Client: My target is the cytoplasmic chaperone TorD from Gammaproteobacteria, possibly just one domain of it: MTREEALNTAVKIVGGQTALANALSVKTGRGIRQQHIWNWLNRDGGLPAAYAPLVQSLCEEYGGSISCHDLCPEFYPMGASEPVSAN

My starting nanobody, numbered sequentially along the chain, is: QVQLVESGGGLVQAGGSLRLSCAASGRTDNILAAGWFRQAPGKEREFVAVVPLVIDRTDYAHSVKGRFTISRDNAKNTVYLQMNSLKPEDTAVYYCAVEGGLDDGGYITYWGQGTQVTVSS

Predicted structure:
Amino acid sequence: MTREEALNTAVKIVGGQTALANALSVKTGRGIRQQHIWNWLNRDGGLPAAYAPLVQSLCEEYGGSISCHDLCPEFYPMGASEPVSAN
Amino acid sequence: QVQLVESGGGLVQAGGSLRLSCAASGRTDNILAAGWFRQAPGKEREFVAVVPLVIDRTDYAHSVKGRFTISRDNAKNTVYLQMNSLKPEDTAVYYCAVEGGLDDGGYITYWGQGTQVTVSS
Repeated sequence: MTREEALNTAVKIVGGQTALANALSVKTGRGIRQQHIWNWLNRDGGLPAAYAPLVQSLCEEYGGSISCHDLCPEFYPMGASEPVSAN
Repeated sequence: QVQLVESGGGLVQAGGSLRLSCAASGRTDNILAAGWFRQAPGKEREFVAVVPLVIDRTDYAHSVKGRFTISRDNAKNTVYLQMNSLKPEDTAVYYCAVEGGLDDGGYITYWGQGTQVTVSS
């Protein structure tokens, strides 16, 4: 799965590019707009690593599954970014 | 354009500590995230730690969690990696990386030159 396919999967899970942008804006306090999501998908090669943990968590809230590794494999090797819950 | 300068590497005995610094200069007004990666001889570059600047959260590679701490000083545009309880397998060149945001919502990843960390037994 490419980074772009992973981001598009996350977009589908959350309910659209505008929905994802709004959810990220709420979580970060930044003005993230649908155009940012579109640029990431179509021009920039995928999601910035900065947002990968949030997108993973958002997808889990919607009952979906997309990992930080799927979204940004260079920054998050397989299994690397999973939070280690308190023992 | 963002320039990154790493420092603080060196030789240390197992069990010891080092603190790496990554000073950012240039267009630092829209940094999205900073992180540390490392590459040991004969291995691929691996993730060590990341601090997204858009949220108050840090993430670590499993192999360093509990021993390494990433932090930042926004006034100095500097990111730190505190490395405690060092092991020989931590020996690597450590690279700072920064995601710099663009005005159109895009981003570019910038990399430092690397600083050598060698942990002897």

How does it sit?

Consultant: All structures and effects here come from computer prediction, with no lab measurement. The binder's CDR1 and CDR2 meet the target around Arg30 and Pro48 to Leu54, while its framework Phe37 and Phe47 rest on target Phe75. CDR3 reaches target Arg3 and the stretch from Asn39 to Ala50. Each step is compared with the incumbent, the best design so far.

Client: Would Arg57Glu+Tyr107Met be a gain or a loss for binding?

Consultant: A large predicted loss. In the incumbent, CDR2's Arg57 touches target Pro53, and CDR3's Tyr107 hydrogen-bonds to target Arg3 and the Gly46 backbone while packing against Trp40, Asp44, Leu47 and Pro48. The variant has no reliable pose. Losing that ring probably hurts, though the substitutions aren't separated.

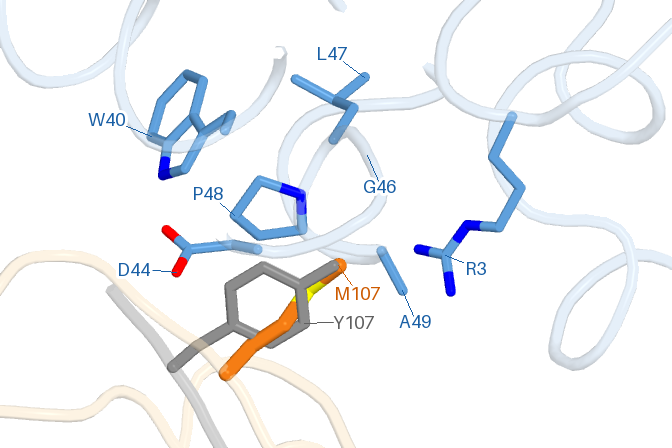
Tyr107Met near target Arg3, Trp40 and Pro48, with the old side chain gray, the new one orange and target residues blue. In every panel, a dashed line is a polar contact in that particular model; the text goes by what most predictions agree on, which may be fewer bonds.

Client: What is the expected affinity change for Arg57Lys+Asp104Ala?

Consultant: None to speak of, so the incumbent stays. The pose shifts and Lys57 leaves target Pro53. In CDR3, Ala104 gives up the salt bridge to target Arg43 and the backbone bond to Asn39. Both look dispensable, although new packing elsewhere may compensate.

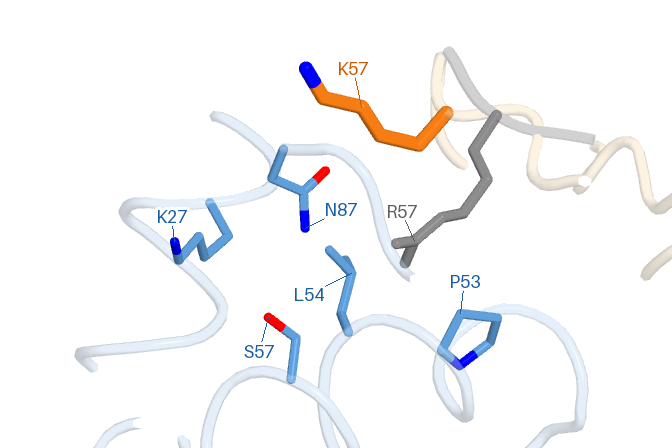
Arg57Lys with target Pro53, Leu54 and Asn87.

Client: Does Tyr107Glu make the association less stable?

Consultant: Yes, far less stable in the prediction, with no trustworthy pose. Glutamate presumably cannot replace the ring's packing on target Trp40 and Pro48, and it would bring negative charge near Asp44.

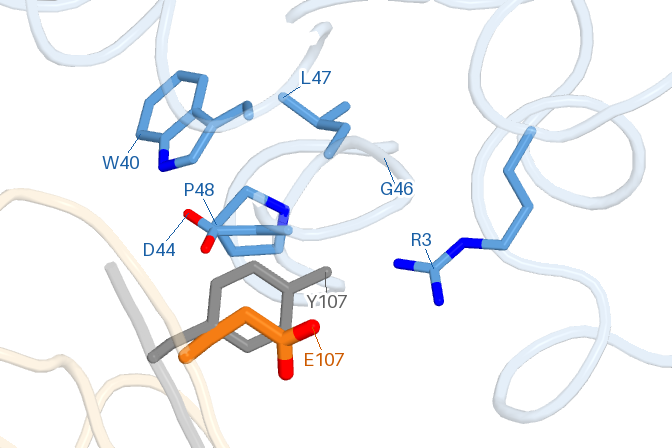
Tyr107Glu with target Trp40, Asp44 and Pro48.

Client: Is Val50Asp+Glu99Pro expected to enhance or reduce affinity?

Consultant: Expected to reduce it sharply, again without a dependable pose. CDR2's Val50 packs on target Tyr76, and CDR3's Glu99 hydrogen-bonds to the backbone of target Ala49 and Ala50. Putting charge against an aromatic ring or removing those bonds could each be responsible.

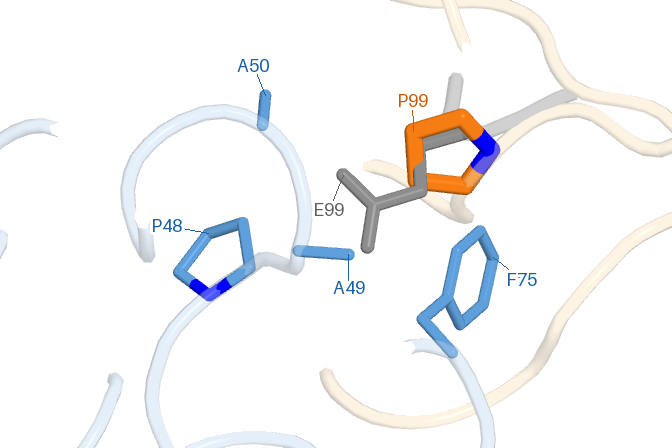
Glu99Pro, laid onto the earlier design's pose, with target Pro48, Ala49 and Ala50.

Client: Is Asp59Asn better, worse or the same for binding?

Consultant: Predicted to be far better, and it becomes the incumbent. This CDR2 residue still packs on target Tyr76 and adds a hydrogen bond to the Phe75 backbone. An amide can donate to a backbone carbonyl where a carboxylate cannot, and shedding the charge may also help.

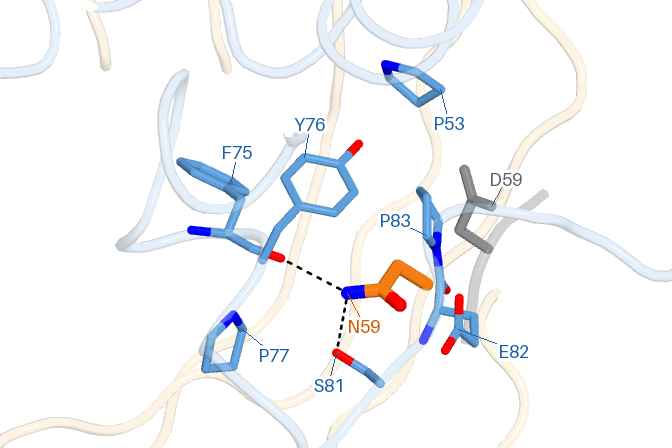
Asp59Asn with target Phe75 and Tyr76.

Client: Would Leu32Glu be a gain or a loss?

Consultant: A predicted loss. This CDR1 residue trades packing on target Pro48 for a salt bridge to Arg30 and a hydrogen bond to Tyr51. Meanwhile, binder Asn30 loses its own bond to target Arg30. The new polar contacts may not repay the cost of stripping water from a charge.

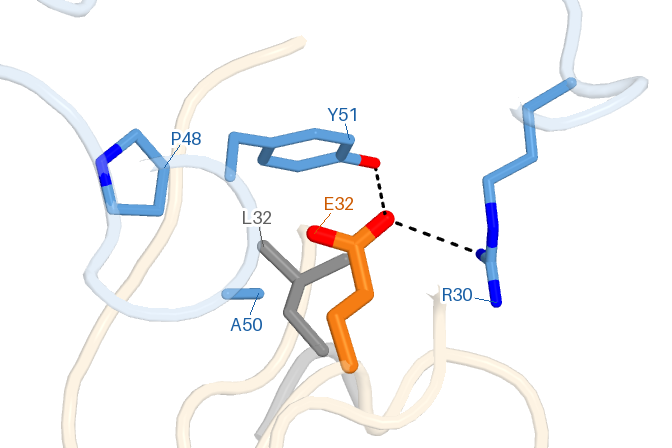
Leu32Glu with target Arg30, Pro48 and Tyr51.

Client: What affinity change is expected for Gly105Tyr+Gly106Asn?

Consultant: A predicted increase, and both carry forward. In CDR3, Gly105's backbone bond to target Trp40 gives way to tyrosine packing on Arg33, Gln35 and His36. Asn106 settles against target Asn39 and Asp44, which the glycine only grazes. The added surface seems to outweigh losing binder Asp104's salt bridge.

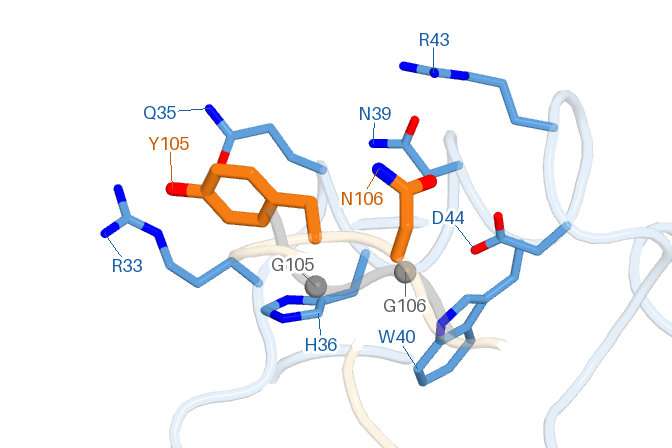
Gly105Tyr+Gly106Asn with target Arg33, Gln35, His36, Asn39 and Asp44.

Client: Does Asn59Asp+Tyr105Gly destabilize the association?

Consultant: Yes, greatly, as modelled. These reversions remove the bond to target Phe75 and the packing on Arg33, Gln35 and His36. Regaining the backbone bond to Trp40 doesn't make up for it. Position 59 matters on its own, so this doesn't isolate the tyrosine's worth.

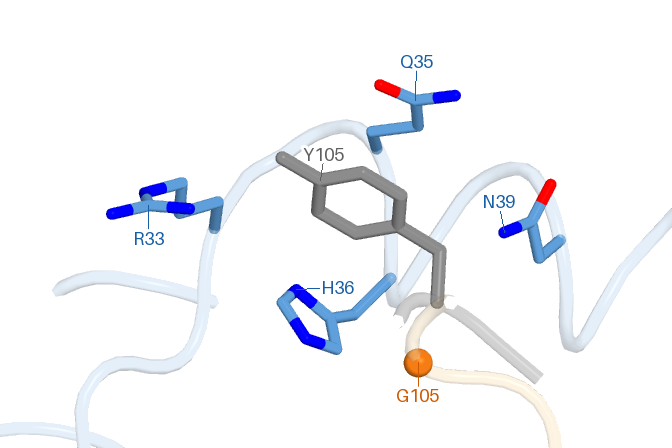
Tyr105Gly with target Arg33, Gln35 and His36.

Client: Should Pro52Leu+Gly100Tyr enhance or reduce affinity?

Consultant: It is expected to enhance it, giving a new incumbent. CDR2's Leu52 keeps proline's contact with target Ala50 and also reaches Pro53, a fitting nonpolar partner. CDR3's position 100 has no lasting target contact before or after, but might shape the loop, so neither substitution gets sole credit.

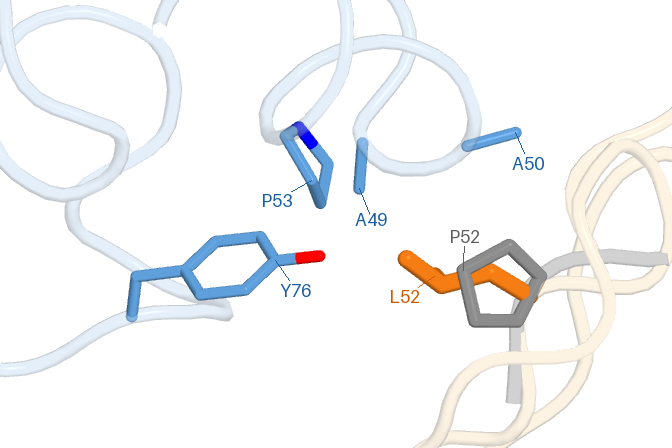
Pro52Leu with target Ala50 and Pro53.

Client: Is Ile55His+Glu99Phe better, worse or the same?

Consultant: Predicted to be far worse, with no credible pose. CDR2's Ile55 lies against target Pro53 and Leu54, a greasy patch that probably suits histidine less. Phenylalanine also cannot make Glu99's side-chain bonds to the target backbone. Either could be the cause.

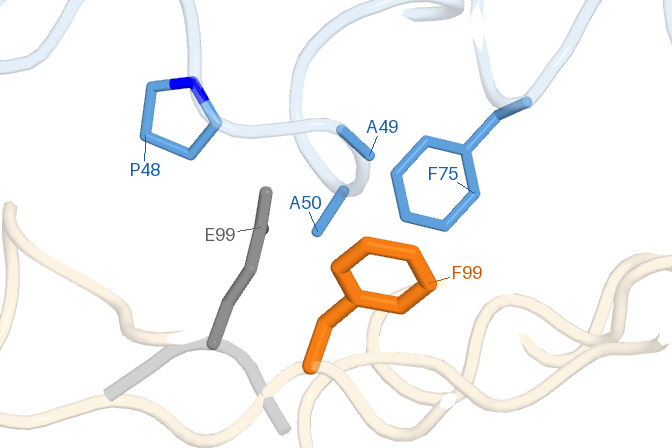
Glu99Phe with target Pro48, Ala49 and Ala50.

Client: Would Leu32Phe+Ile55Lys be a gain or a loss?

Consultant: A large predicted loss. Phe32 packs on target Pro48 and Tyr51, which the leucine now only brushes, but binder Ala33 comes off target Ala50. Lys55 keeps target Leu54 and loses Pro53. The ring may displace its neighbor, or the charge may suit that patch poorly.

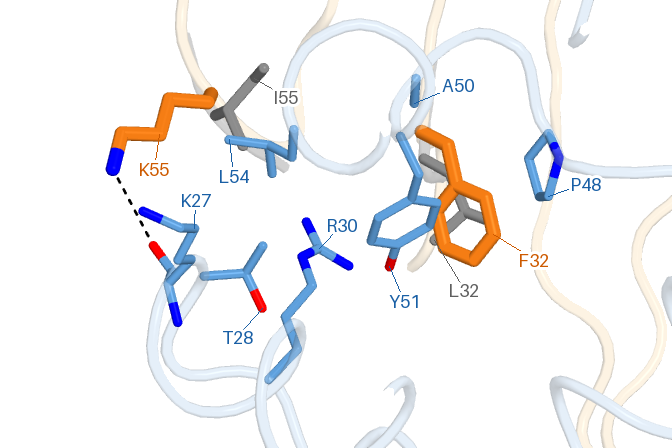
Leu32Phe+Ile55Lys with target Pro48, Tyr51 and Leu54.

Client: What is the expected affinity change for Asn30Val+Asn59Gly?

Consultant: A predicted decrease. Val30 cannot hydrogen-bond to target Arg30, and Gly59 lets go of target Phe75 and Tyr76. New packing elsewhere apparently doesn't replace the two amides.

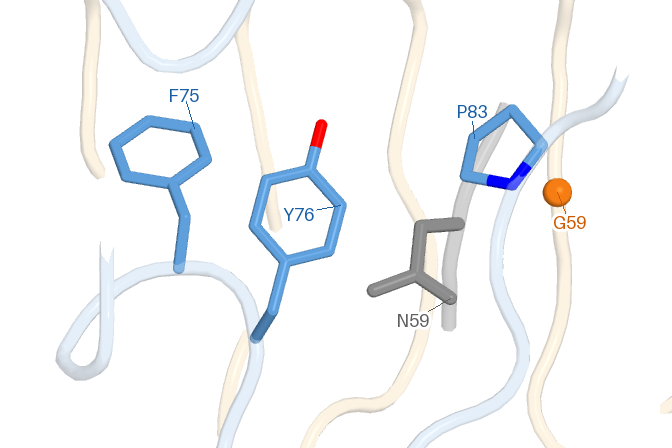
Asn59Gly with target Phe75, Tyr76 and Pro83.

Client: Does Leu32Thr+Tyr105Ile make the association less stable?

Consultant: Yes, much less in the prediction. Position 32 stays marginal, while Ile105 only skims target Arg33, Gln35 and His36, and neighboring CDR3 contacts with Asn39 disappear. A flat ring probably covers that surface better, though the threonine may contribute to the loss.

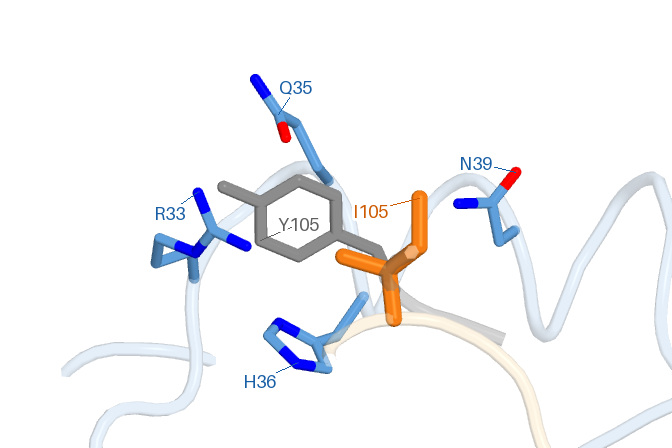
Tyr105Ile with target Arg33, Gln35, His36 and Asn39.

Client: Is Val54Met+Asn59His expected to enhance or reduce affinity?

Consultant: Expected to reduce it greatly. The pose shifts, CDR2's Met54 keeps target Arg30, Ala50 and Tyr51 but loses Thr28, and His59 leaves target Phe75 and Tyr76 for Pro83. Either larger side chain may fit poorly.

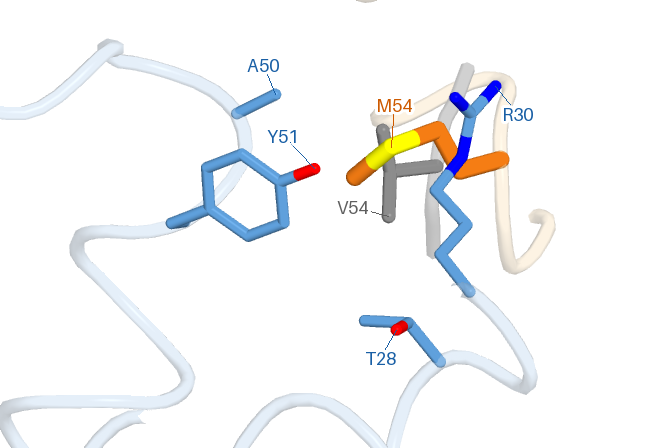
Val54Met with target Thr28, Arg30, Ala50 and Tyr51.

Client: Is Val50Met better, worse or the same?

Consultant: About the same by prediction, so valine stays. Both pack on target Phe75. Binder Asn59 loses its bond to that residue's backbone while new contacts form with target Ser81 and Pro83, so that bond may not be asparagine's whole advantage.

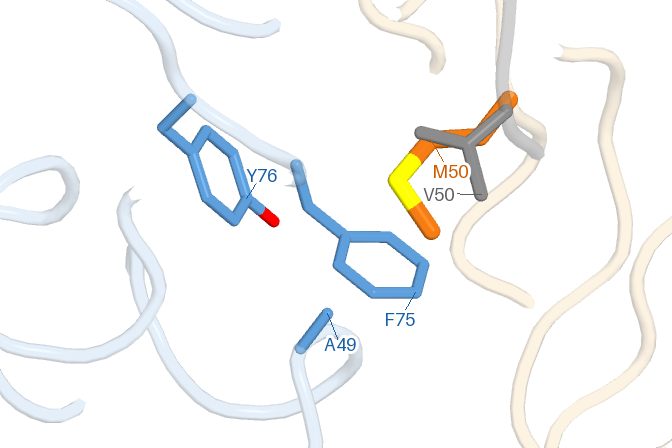
Val50Met with target Phe75 and Tyr76.

Client: Would Tyr107Arg be a gain or a loss?

Consultant: A large predicted loss. Arginine hydrogen-bonds to the target backbone from Asp44 to Gly46, but abandons Trp40 and Leu47 and puts positive charge near Arg3. As with methionine and glutamate, the missing ring is a likely common cause.

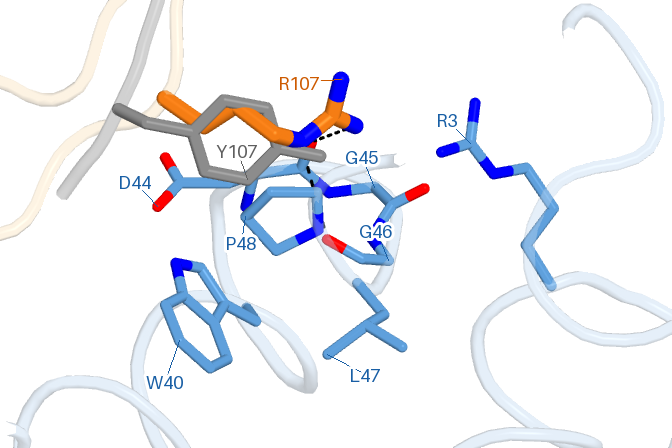
Tyr107Arg with target Arg3, Trp40, Asp44 and Gly46.

Client: Which design is best overall?

Consultant: The one carrying Pro52Leu+Asp59Asn+Gly100Tyr+Gly105Tyr+Gly106Asn, which is predicted to bind far better than the start, with a confidently modelled interface: QVQLVESGGGLVQAGGSLRLSCAASGRTDNILAAGWFRQAPGKEREFVAVVLLVIDRTNYAHSVKGRFTISRDNAKNTVYLQMNSLKPEDTAVYYCAVEYGLDDYNYITYWGQGTQVTVSS

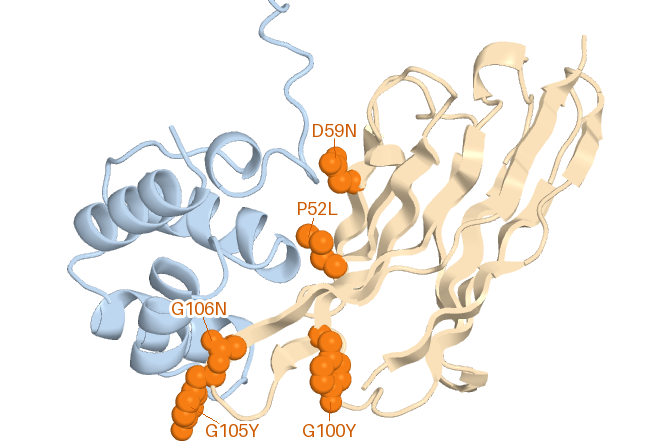
The final complex, with the target pale blue, the binder pale orange and side chains that differ from the start as orange spheres.

Client: What does this target want from a binder?

Consultant: The predictions most clearly favor tyrosine at binder position 107, packed against target Trp40, Leu47 and Pro48, and a neutral asparagine at 59 beside target Phe75 and Tyr76. From paired substitutions, with less certainty, they favor Tyr105 and Asn106 along target Arg33 to Asp44, Glu99 at the target's Ala49 and Ala50 backbone, and nonpolar Leu52, Val54 and Ile55 around target Ala50 to Leu54. Binder position 50 accepts valine or methionine, and Asp104's salt bridge appears optional. They disfavor charged replacements at 107, acids at 32 or 59, and trading nonpolar packing for extra polar bonds.